# Designing a minibinder for a YtkA-like domain-containing protein

The target was a YtkA-like domain-containing protein from Bacillaceae.

Target sequence: MKKLIILLFLILTLAGCSNKNETQSKEKIPELIEVSVETVPADLKPNDEIMIQAKITQGKEVVTDADDMKFEIWKEGAPDQEHEKIKGELNKEEGTYFVKKTFNEPGLYYVIAHVTARGMHNMPQVELEVAE

Starting binder: SELMAKLQEEKKQIELLMRILNAVKENMTQRQRRLLQQQIQNRELYIREFERQLKREERQAQSQQQKQQVQEARQVLEEAKQQLQELQQEFQAA

Computed backbone of the complex, before any changes:
């Protein structure tokens, strides 16, 4: 009587645990990549060469094996055909992708980081203000 | 065509986001919600760009093969739009 109950209890707990937690929540669904865009220096002036850089992460992992990484850059009001599209270079030491850029005029600019990595597409847009 | 390949990839991205939403909606963190919202907005931007590109190709199609190709791409784009709308509704409900 008690031995049969203990055996059934062990079987039920093993089956319940295996079914509930391991197959459904774990390995089928990857975490979303996150892409952040920054400049070096943060304060932008005309005619200075700067870096625009994107850091790609997935959870806590820094992603440096992007399938594609392009920066799209334009001044406010520019038509689509005037948008620059520049392939980002990998900086392995920083774990970032970057492009060097010089803005010759003050004003508001936009950057889209077009990222394909880990089977995902992400394209954050940021604004850059180039001071007088 | 290059547009057809991009549209099929976009459908896969929308499907992936739906699977992620379903996996996290019971315990979605504020960070996960923000990232999902951002990704959904990116899909909207891509869909609008693909619509513009497809309209140009529809106007330029001359041969029977070109017309067939744009008709097929239109169907895939409309399917992607429907999938995006479903994703948006599920995200709002989560």
């Amino acid at each position: 009587m008690k031995k049969l109950i203990i055996l059934l209890f062990l079987i039920l707990t093993l089956a319940g645990c295996s079914n509930k937690n391991e197959t459904q929540s774990k390995e089928k669904i990857p975490e979303l990549i996150e892409v952040s865009v920054e400049t070096v220096p943060a304060d932008l002036k005309p005619n200075d060469e700067i870096m625009i850089q994107a850091k790609i992460t997935q959870g806590k992992e820094v992603v440096t094996d992007a399938d594609d990484m392009k920066f799209e850059i334009w001044k406010e009001g520019a038509p689509d055909q005037e948008h620059e599209k520049i392939k980002g270079e990998l900086n392995k030491e920083e774990g970032t992708y970057f492009v060097k850029k010089t803005f010759n005029e003050p004003g508001l600019y936009y950057v889209i980081a077009h990222v394909t990595a880990r089977g995902m597409h992400n394209m954050p847009q940021v604004e850059l203000e180039v001071a007088e | 065509s290059e547009l057809m390949a991009k549209l099929q990839e976009e459908k896969k991205q929308i499907e992936l986001l739906m699977r992620i939403l379903n996996a996290v909606k019971e315990n979605m963190t504020q960070r996960q919600r923000r990232l999902l919202q951002q990704q959904i907005q990116n899909r909207e931007l891509y869909i609008r760009e693909f619509e513009r590109q497809l309209k140009r190709e529809e106007r330029q199609a001359q041969s029977q093969q070109q017309k067939q190709q744009v008709q097929e791409a239109r169907q895939v784009l409309e399917e992607a739009k429907q999938q995006l709308q479903e994703l948006q509704q599920e995200f709002q409900a989560a």

All structures and binding effects described here came from computation, not measurement.

## Around target Leu32 and Met123

Mutant 1 carried Leu17→Phe + Asn42→His. In the starting binder, the first reference, Leu17 on helix 1 grazed target Leu32, while Asn42 on helix 2 hydrogen-bonded to target Asn122 and lay against Met123. With these swaps, the binder was predicted to bind far more tightly, and it became the reference. Phe17 nestled against target Leu32 and Met120, His42 spanned target Asn122 to Pro124, and binder Gln39 gained a hydrogen bond to target Asn122. The rings probably covered these largely nonpolar patches better, though neither was tested alone.

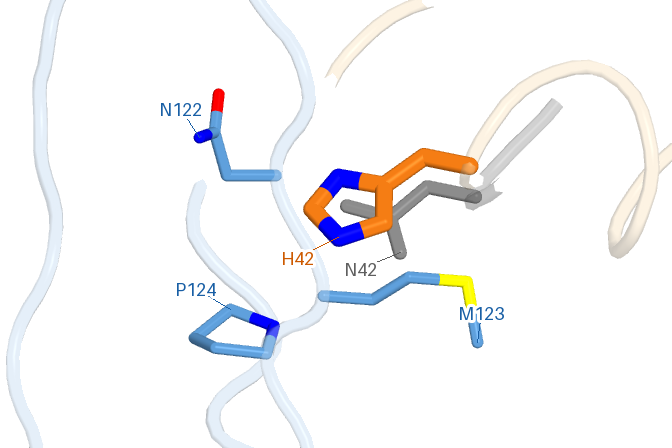
Asn42→His beside target Asn122, Met123 and Pro124, with the old side chain gray, the new one orange and target residues blue. These views use one predicted model apiece and draw its polar contacts as dashes; the description keeps to bonds found in a majority of the models.

Mutant 2, Phe17→Tyr + Arg34→Tyr + His42→Ser, replaced both rings and a helix 2 arginine salt-bridged to target Glu34. Its computed affinity fell sharply. Tyr17 kept only target Leu32, Tyr34 and Ser42 hardly reached the target, and binder Leu16 left target Pro30. Lost packing and lost charge pairing may both have contributed.

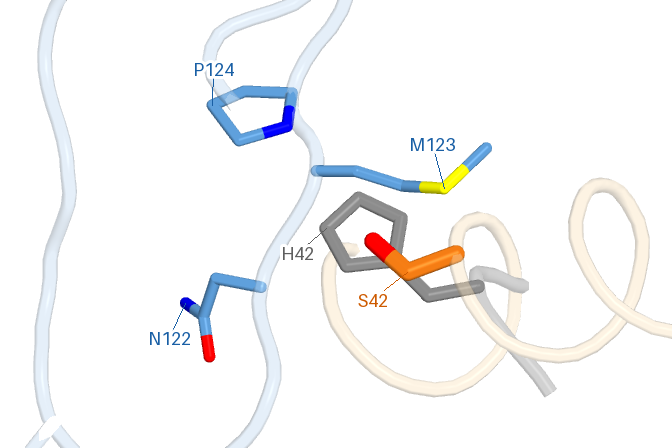
His42→Ser beside target Asn122, Met123 and Pro124.

In mutant 3, Glu9→Asn shortened a helix 1 residue that leaned on target His121 and hydrogen-bonded to it. Modelled binding was weaker. Asn9 seemed too short to do more than brush that histidine. Binder Leu16 again left target Pro30, although binder Arg52 gained a salt bridge to target Asp80.

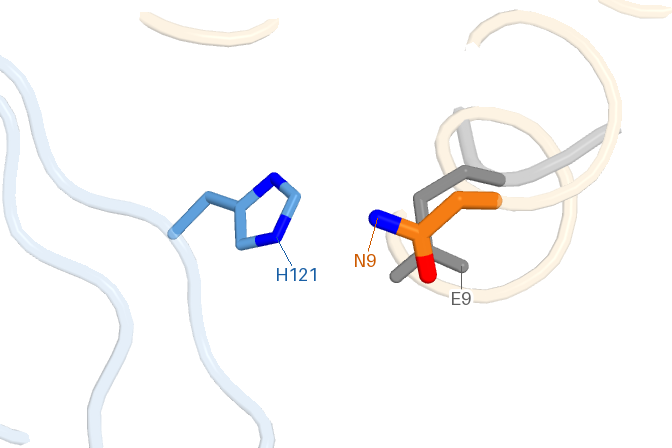
Glu9→Asn beside target His121.

Mutant 4 combined Ile20→Tyr + Gln32→Phe + Leu35→Ile. Binder Ile20 had touched target Ile29 and Leu32, binder Gln32 had skimmed that leucine, and binder Leu35 had rested on target Leu32 and Glu34. According to the prediction, the swaps made the binder much worse at holding the target. No reliable bound structure emerged, so crowding by the new rings remained a conjecture.

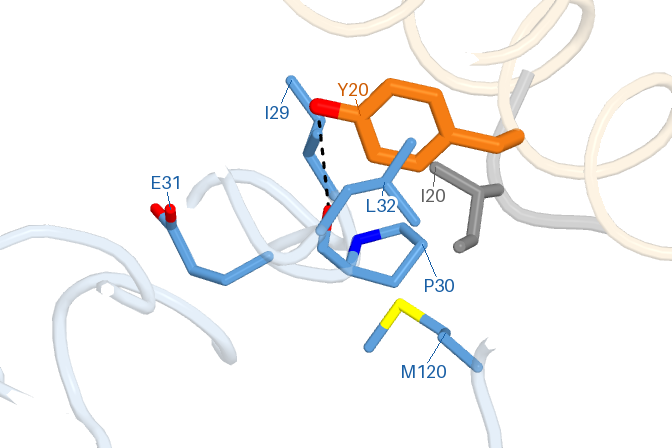
Ile20→Tyr with target Ile29, Pro30, Leu32 and Met120.

Mutant 5, Arg31→Trp + Tyr46→Trp, altered helix 2, where Arg31 paired with target Glu34 and Tyr46 covered target Met123. With both tryptophans, the binder appeared in the model to bind far less tightly. Trp46 kept the methionine contact, while Trp31 offered a hydrogen bond in place of the salt bridge. The lost charge was a plausible cause, but added bulk could not be excluded.

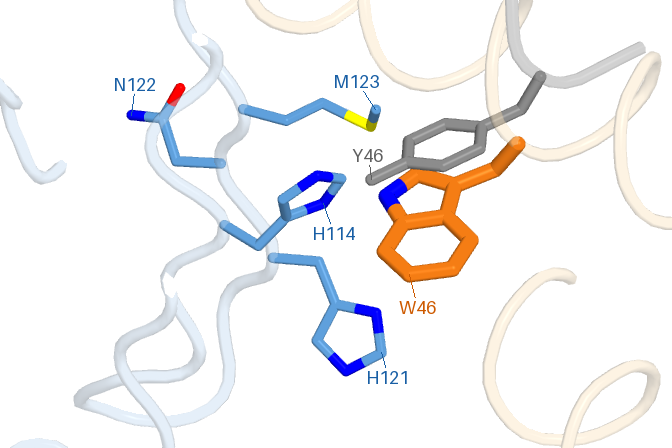
Tyr46→Trp among target His114, His121, Asn122 and Met123.

Mutant 6, Phe17→Leu + His42→Asp, removed the rings lying over target Leu32 and Met120 and over target Asn122 to Pro124. Predicted affinity dropped steeply. Leu17 only grazed target Leu32, and Asp42 retained just target Met123, hydrogen-bonding to its backbone. That bond apparently could not make up for the lost packing.

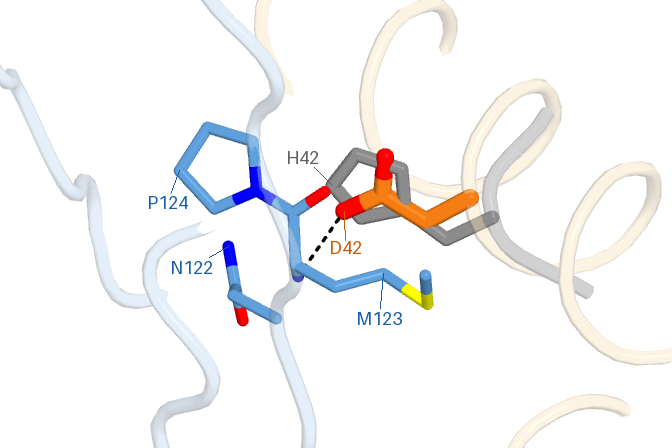
His42→Asp beside target Asn122, Met123 and Pro124.

## The charged flanks and the target's Pro30 loop

In mutant 7, Glu49→Gln neutralized a helix 2 residue that had no lasting partner on the target. Computed binding was about the same, and the reference stayed. Gln49 brushed target Met123. Binder Arg52 paired with target Asp80 while binder Leu16 left target Pro30, changes that may have offset each other.

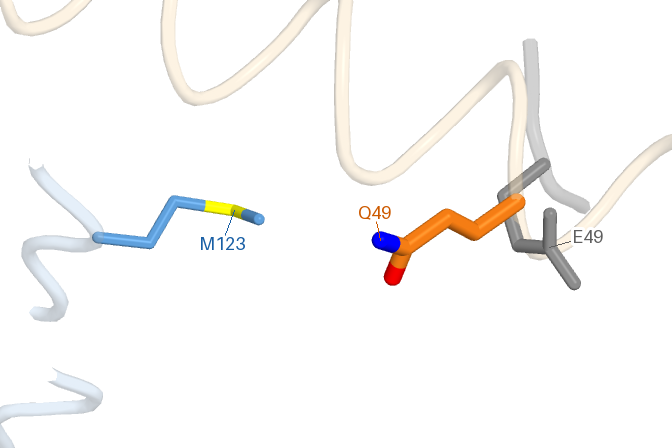
Glu49→Gln near target Met123.

Mutant 8, Leu16→Trp + Leu36→Ile, changed the leucines resting on target Pro30 and Leu32, respectively. The prediction made this binder far worse at holding the target. It could not be placed dependably, leaving no contacts to explain the loss.

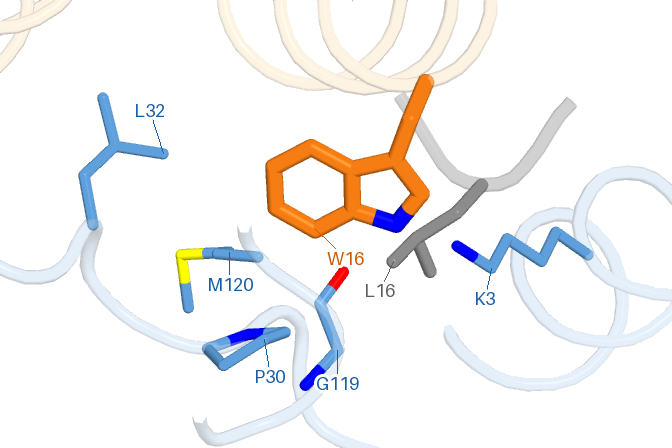
Leu16→Trp with target Pro30, Leu32, Gly119 and Met120.

In mutant 9, Glu15→Ala trimmed a helix 1 residue that did not consistently touch the target. With this swap, the binder was predicted to bind more tightly, and it became the reference. Ala15 also stayed clear of the target, but binder Arg52 bridged to target Asp80, this time without loss of the binder's Leu16 contact. Alanine favors helices and may have steadied this one, though its own contacts explained nothing.

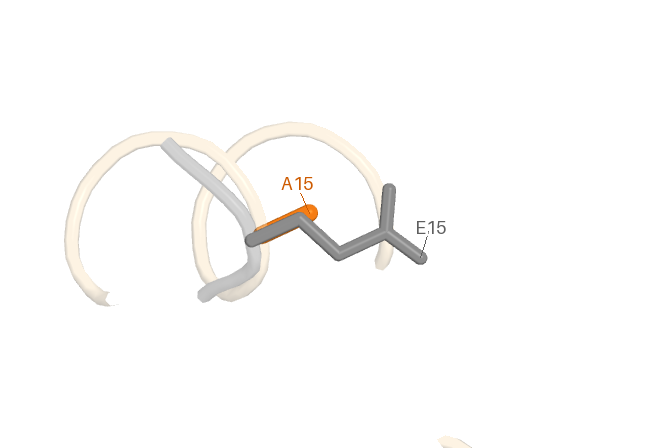
Glu15→Ala, with no target residue near enough to draw.

Mutant 10 carried Arg31→Met + Arg34→Asp + Arg43→Trp. The first two arginines had paired with target Glu34, and the third had hydrogen-bonded to the backbone of target His121. Computed affinity fell greatly, and no trustworthy complex emerged. Removing both positive partners of target Glu34 and placing an acid nearby was probably unfavorable, although the tryptophan's share was unknown.

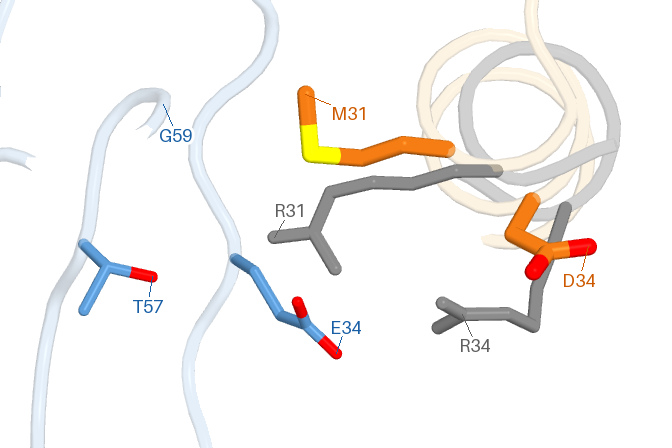
Arg31→Met + Arg34→Asp, laid onto the reference's pose, with target Glu34, Thr57 and Gly59.

In mutant 11, Ile20→Val took one carbon from the helix 1 side chain against target Ile29 and Leu32. Predicted binding was weaker. Val20 kept both neighbors but presumably filled the space less fully. Binder His42 also lost a hydrogen bond that it made to the backbone of target Met123 in the reference.

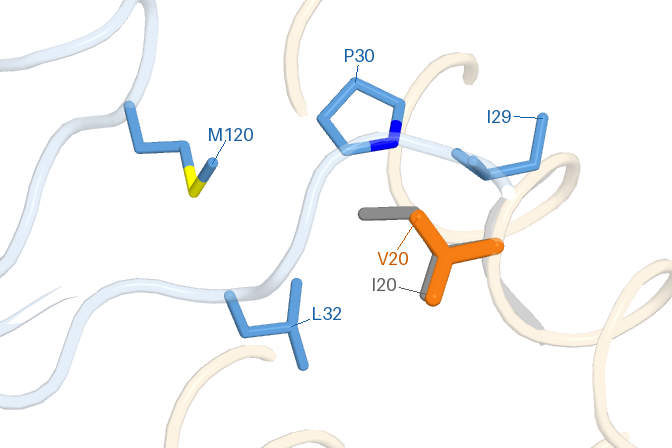
Ile20→Val among target Ile29, Pro30, Leu32 and Met120.

## Along target Gly119 to Pro124 and beyond

Mutant 12, His42→Asp + Glu49→Gln, replaced the ring spanning target Asn122 to Pro124 and the unpartnered glutamate. In the prediction, it held the target less well. Asp42 kept only its packing and backbone bond with target Met123, which Gln49 skimmed. Since Glu49→Gln alone had been neutral earlier, losing the histidine was the likelier cause.

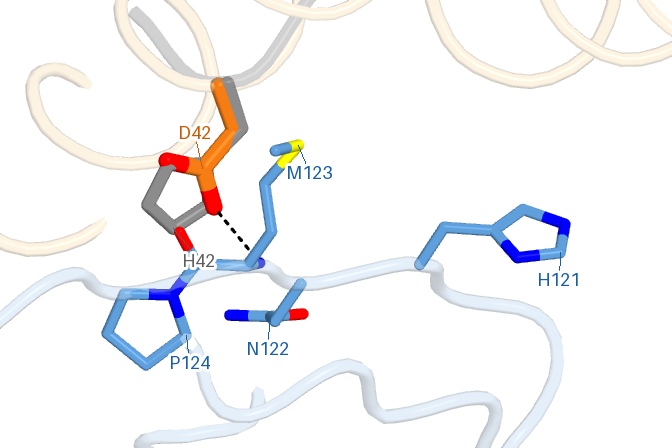
His42→Asp beside target His121 to Pro124.

Mutant 13, Arg31→Lys + His42→Met, changed that same ring and one partner of target Glu34. With these swaps, the binder was expected to bind far less tightly. Lys31 preserved the salt bridge, but Met42 missed target Pro124 and the backbone bond. Binder Gln39, Leu45 and Tyr46 lost contacts with target Asn122, Met123 and His121, respectively, suggesting that helix 2 sat less snugly.

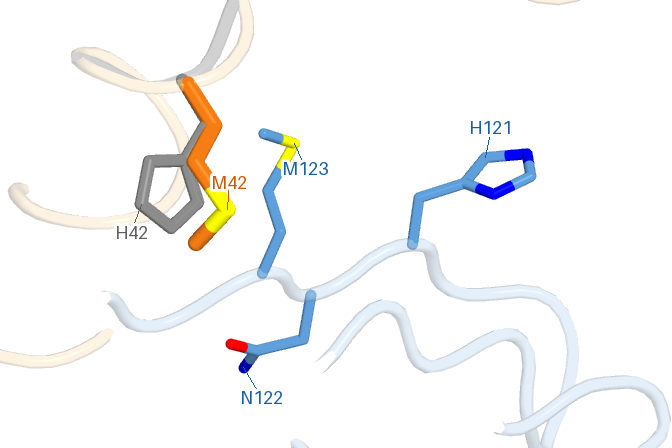
His42→Met, with the reference laid onto the new pose, beside target His121, Asn122 and Met123.

In mutant 14, Leu16→Ile reshaped the helix 1 side chain resting on target Pro30. Modelled affinity fell sharply. Ile16 lost the proline and only grazed target Gly119. The two side chains are isomers, so branching nearer the backbone probably spoiled the fit.

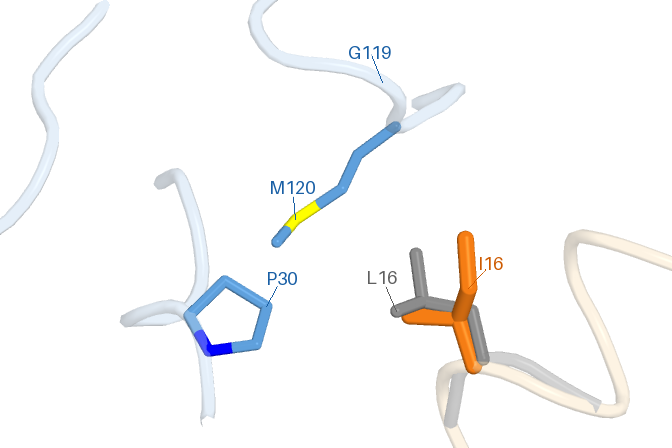
Leu16→Ile near target Pro30, Gly119 and Met120.

In mutant 15, Gln39→Ile replaced the helix 2 amide hydrogen-bonded to target Asn122. Computed binding was weaker. Ile39 made only glancing contact with target Leu32 and Asn122, binder His42 and Leu45 lost some packing, and binder Glu49 came near target Asp80. The missing bond and repulsion between these acids may both have mattered.

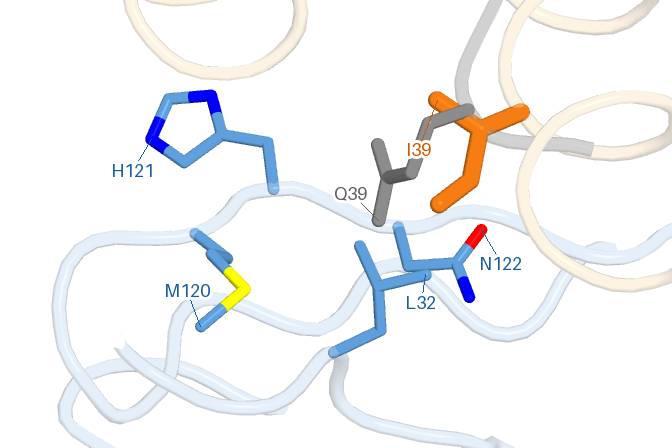
Gln39→Ile among target Leu32, Met120, His121 and Asn122.

Mutant 16, Gln39→Ile + Glu49→Gln + Glu79→Gln, replaced the same amide and two glutamates, on helices 2 and 3, that lacked steady partners. According to the prediction, it held the target better, and it became the reference. Ile39 still made little contact, but Gln49 hydrogen-bonded to target Glu72, and binder Arg43 and Leu45 settled against target Met123 and Gln125, respectively. Against this, binder Glu9 and His42 lost some contacts, and binder Lys6 approached the like-charged target Lys85. Neutralizing Glu49 plausibly relieved the repulsion seen in mutant 15, although its effect was not separated from that of Glu79→Gln.

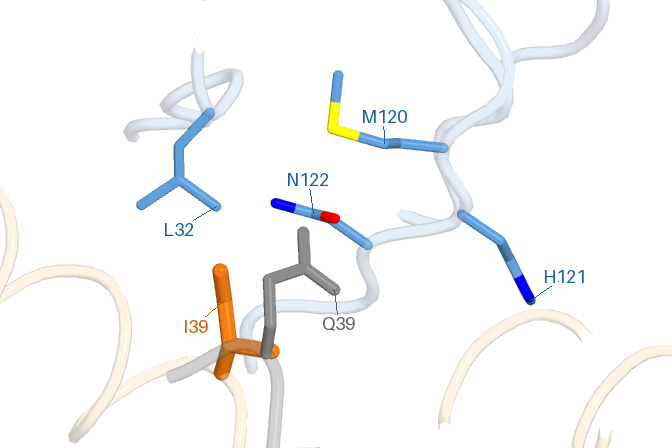
Gln39→Ile in mutant 16, among target Leu32, Met120, His121 and Asn122.

Mutant 17, Phe50→Gln + Gln53→His + Gln69→Glu, changed residues on helices 2 and 3 that did not persistently meet the target. With these swaps, the binder was predicted to bind about as tightly, and the reference stayed. The new side chains found no partners either, which probably explained the indifference.

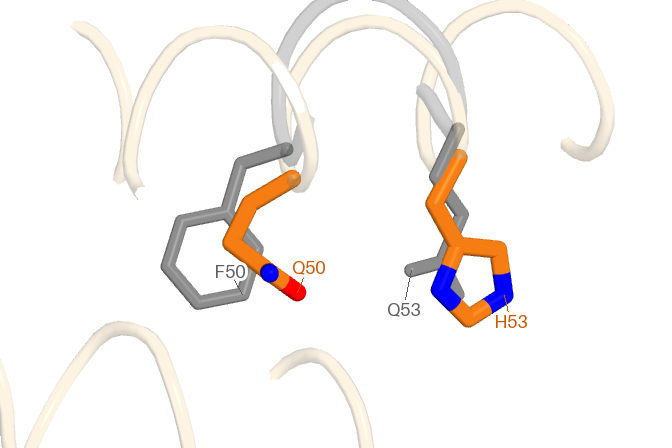
Phe50→Gln + Gln53→His, with no target residue near enough to draw.

## The whole interface

The best design was mutant 16, which had accumulated Glu15→Ala + Leu17→Phe + Gln39→Ile + Asn42→His + Glu49→Gln + Glu79→Gln. Its interface was confidently modelled, and its predicted binding was far stronger than the starting binder's.

Final binder: SELMAKLQEEKKQIALFMRILNAVKENMTQRQRRLLQQIIQHRELYIRQFERQLKREERQAQSQQQKQQVQEARQVLEQAKQQLQELQQEFQAA

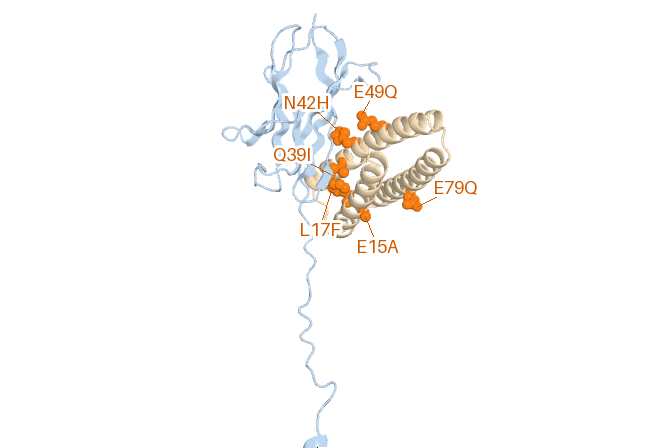
The final complex, with the target pale blue, the binder pale orange and side chains that differ from the start as orange spheres.

The predictions favored closely fitted nonpolar side chains over target Pro30, Leu32 and Met120: leucine at binder position 16, phenylalanine at 17 and isoleucine at 20, supported by Leu35 and Leu36. On helix 2 they favored His42 and Tyr46 over target Met123, and Arg31 and Arg34 facing target Glu34, although these were varied only in combinations. Binder Gln13 and Arg43 supplied hydrogen bonds to the backbone around target His121. Alanine was preferred to glutamate at binder position 15, and Ile39 was favored only alongside Gln49 and Gln79.

The predictions disfavored shortening binder residues 9 or 20, isoleucine at 16, and combinations that removed the His42 ring, stripped positive charge from beside target Glu34, or put bulky aromatics at binder positions 16 or 20.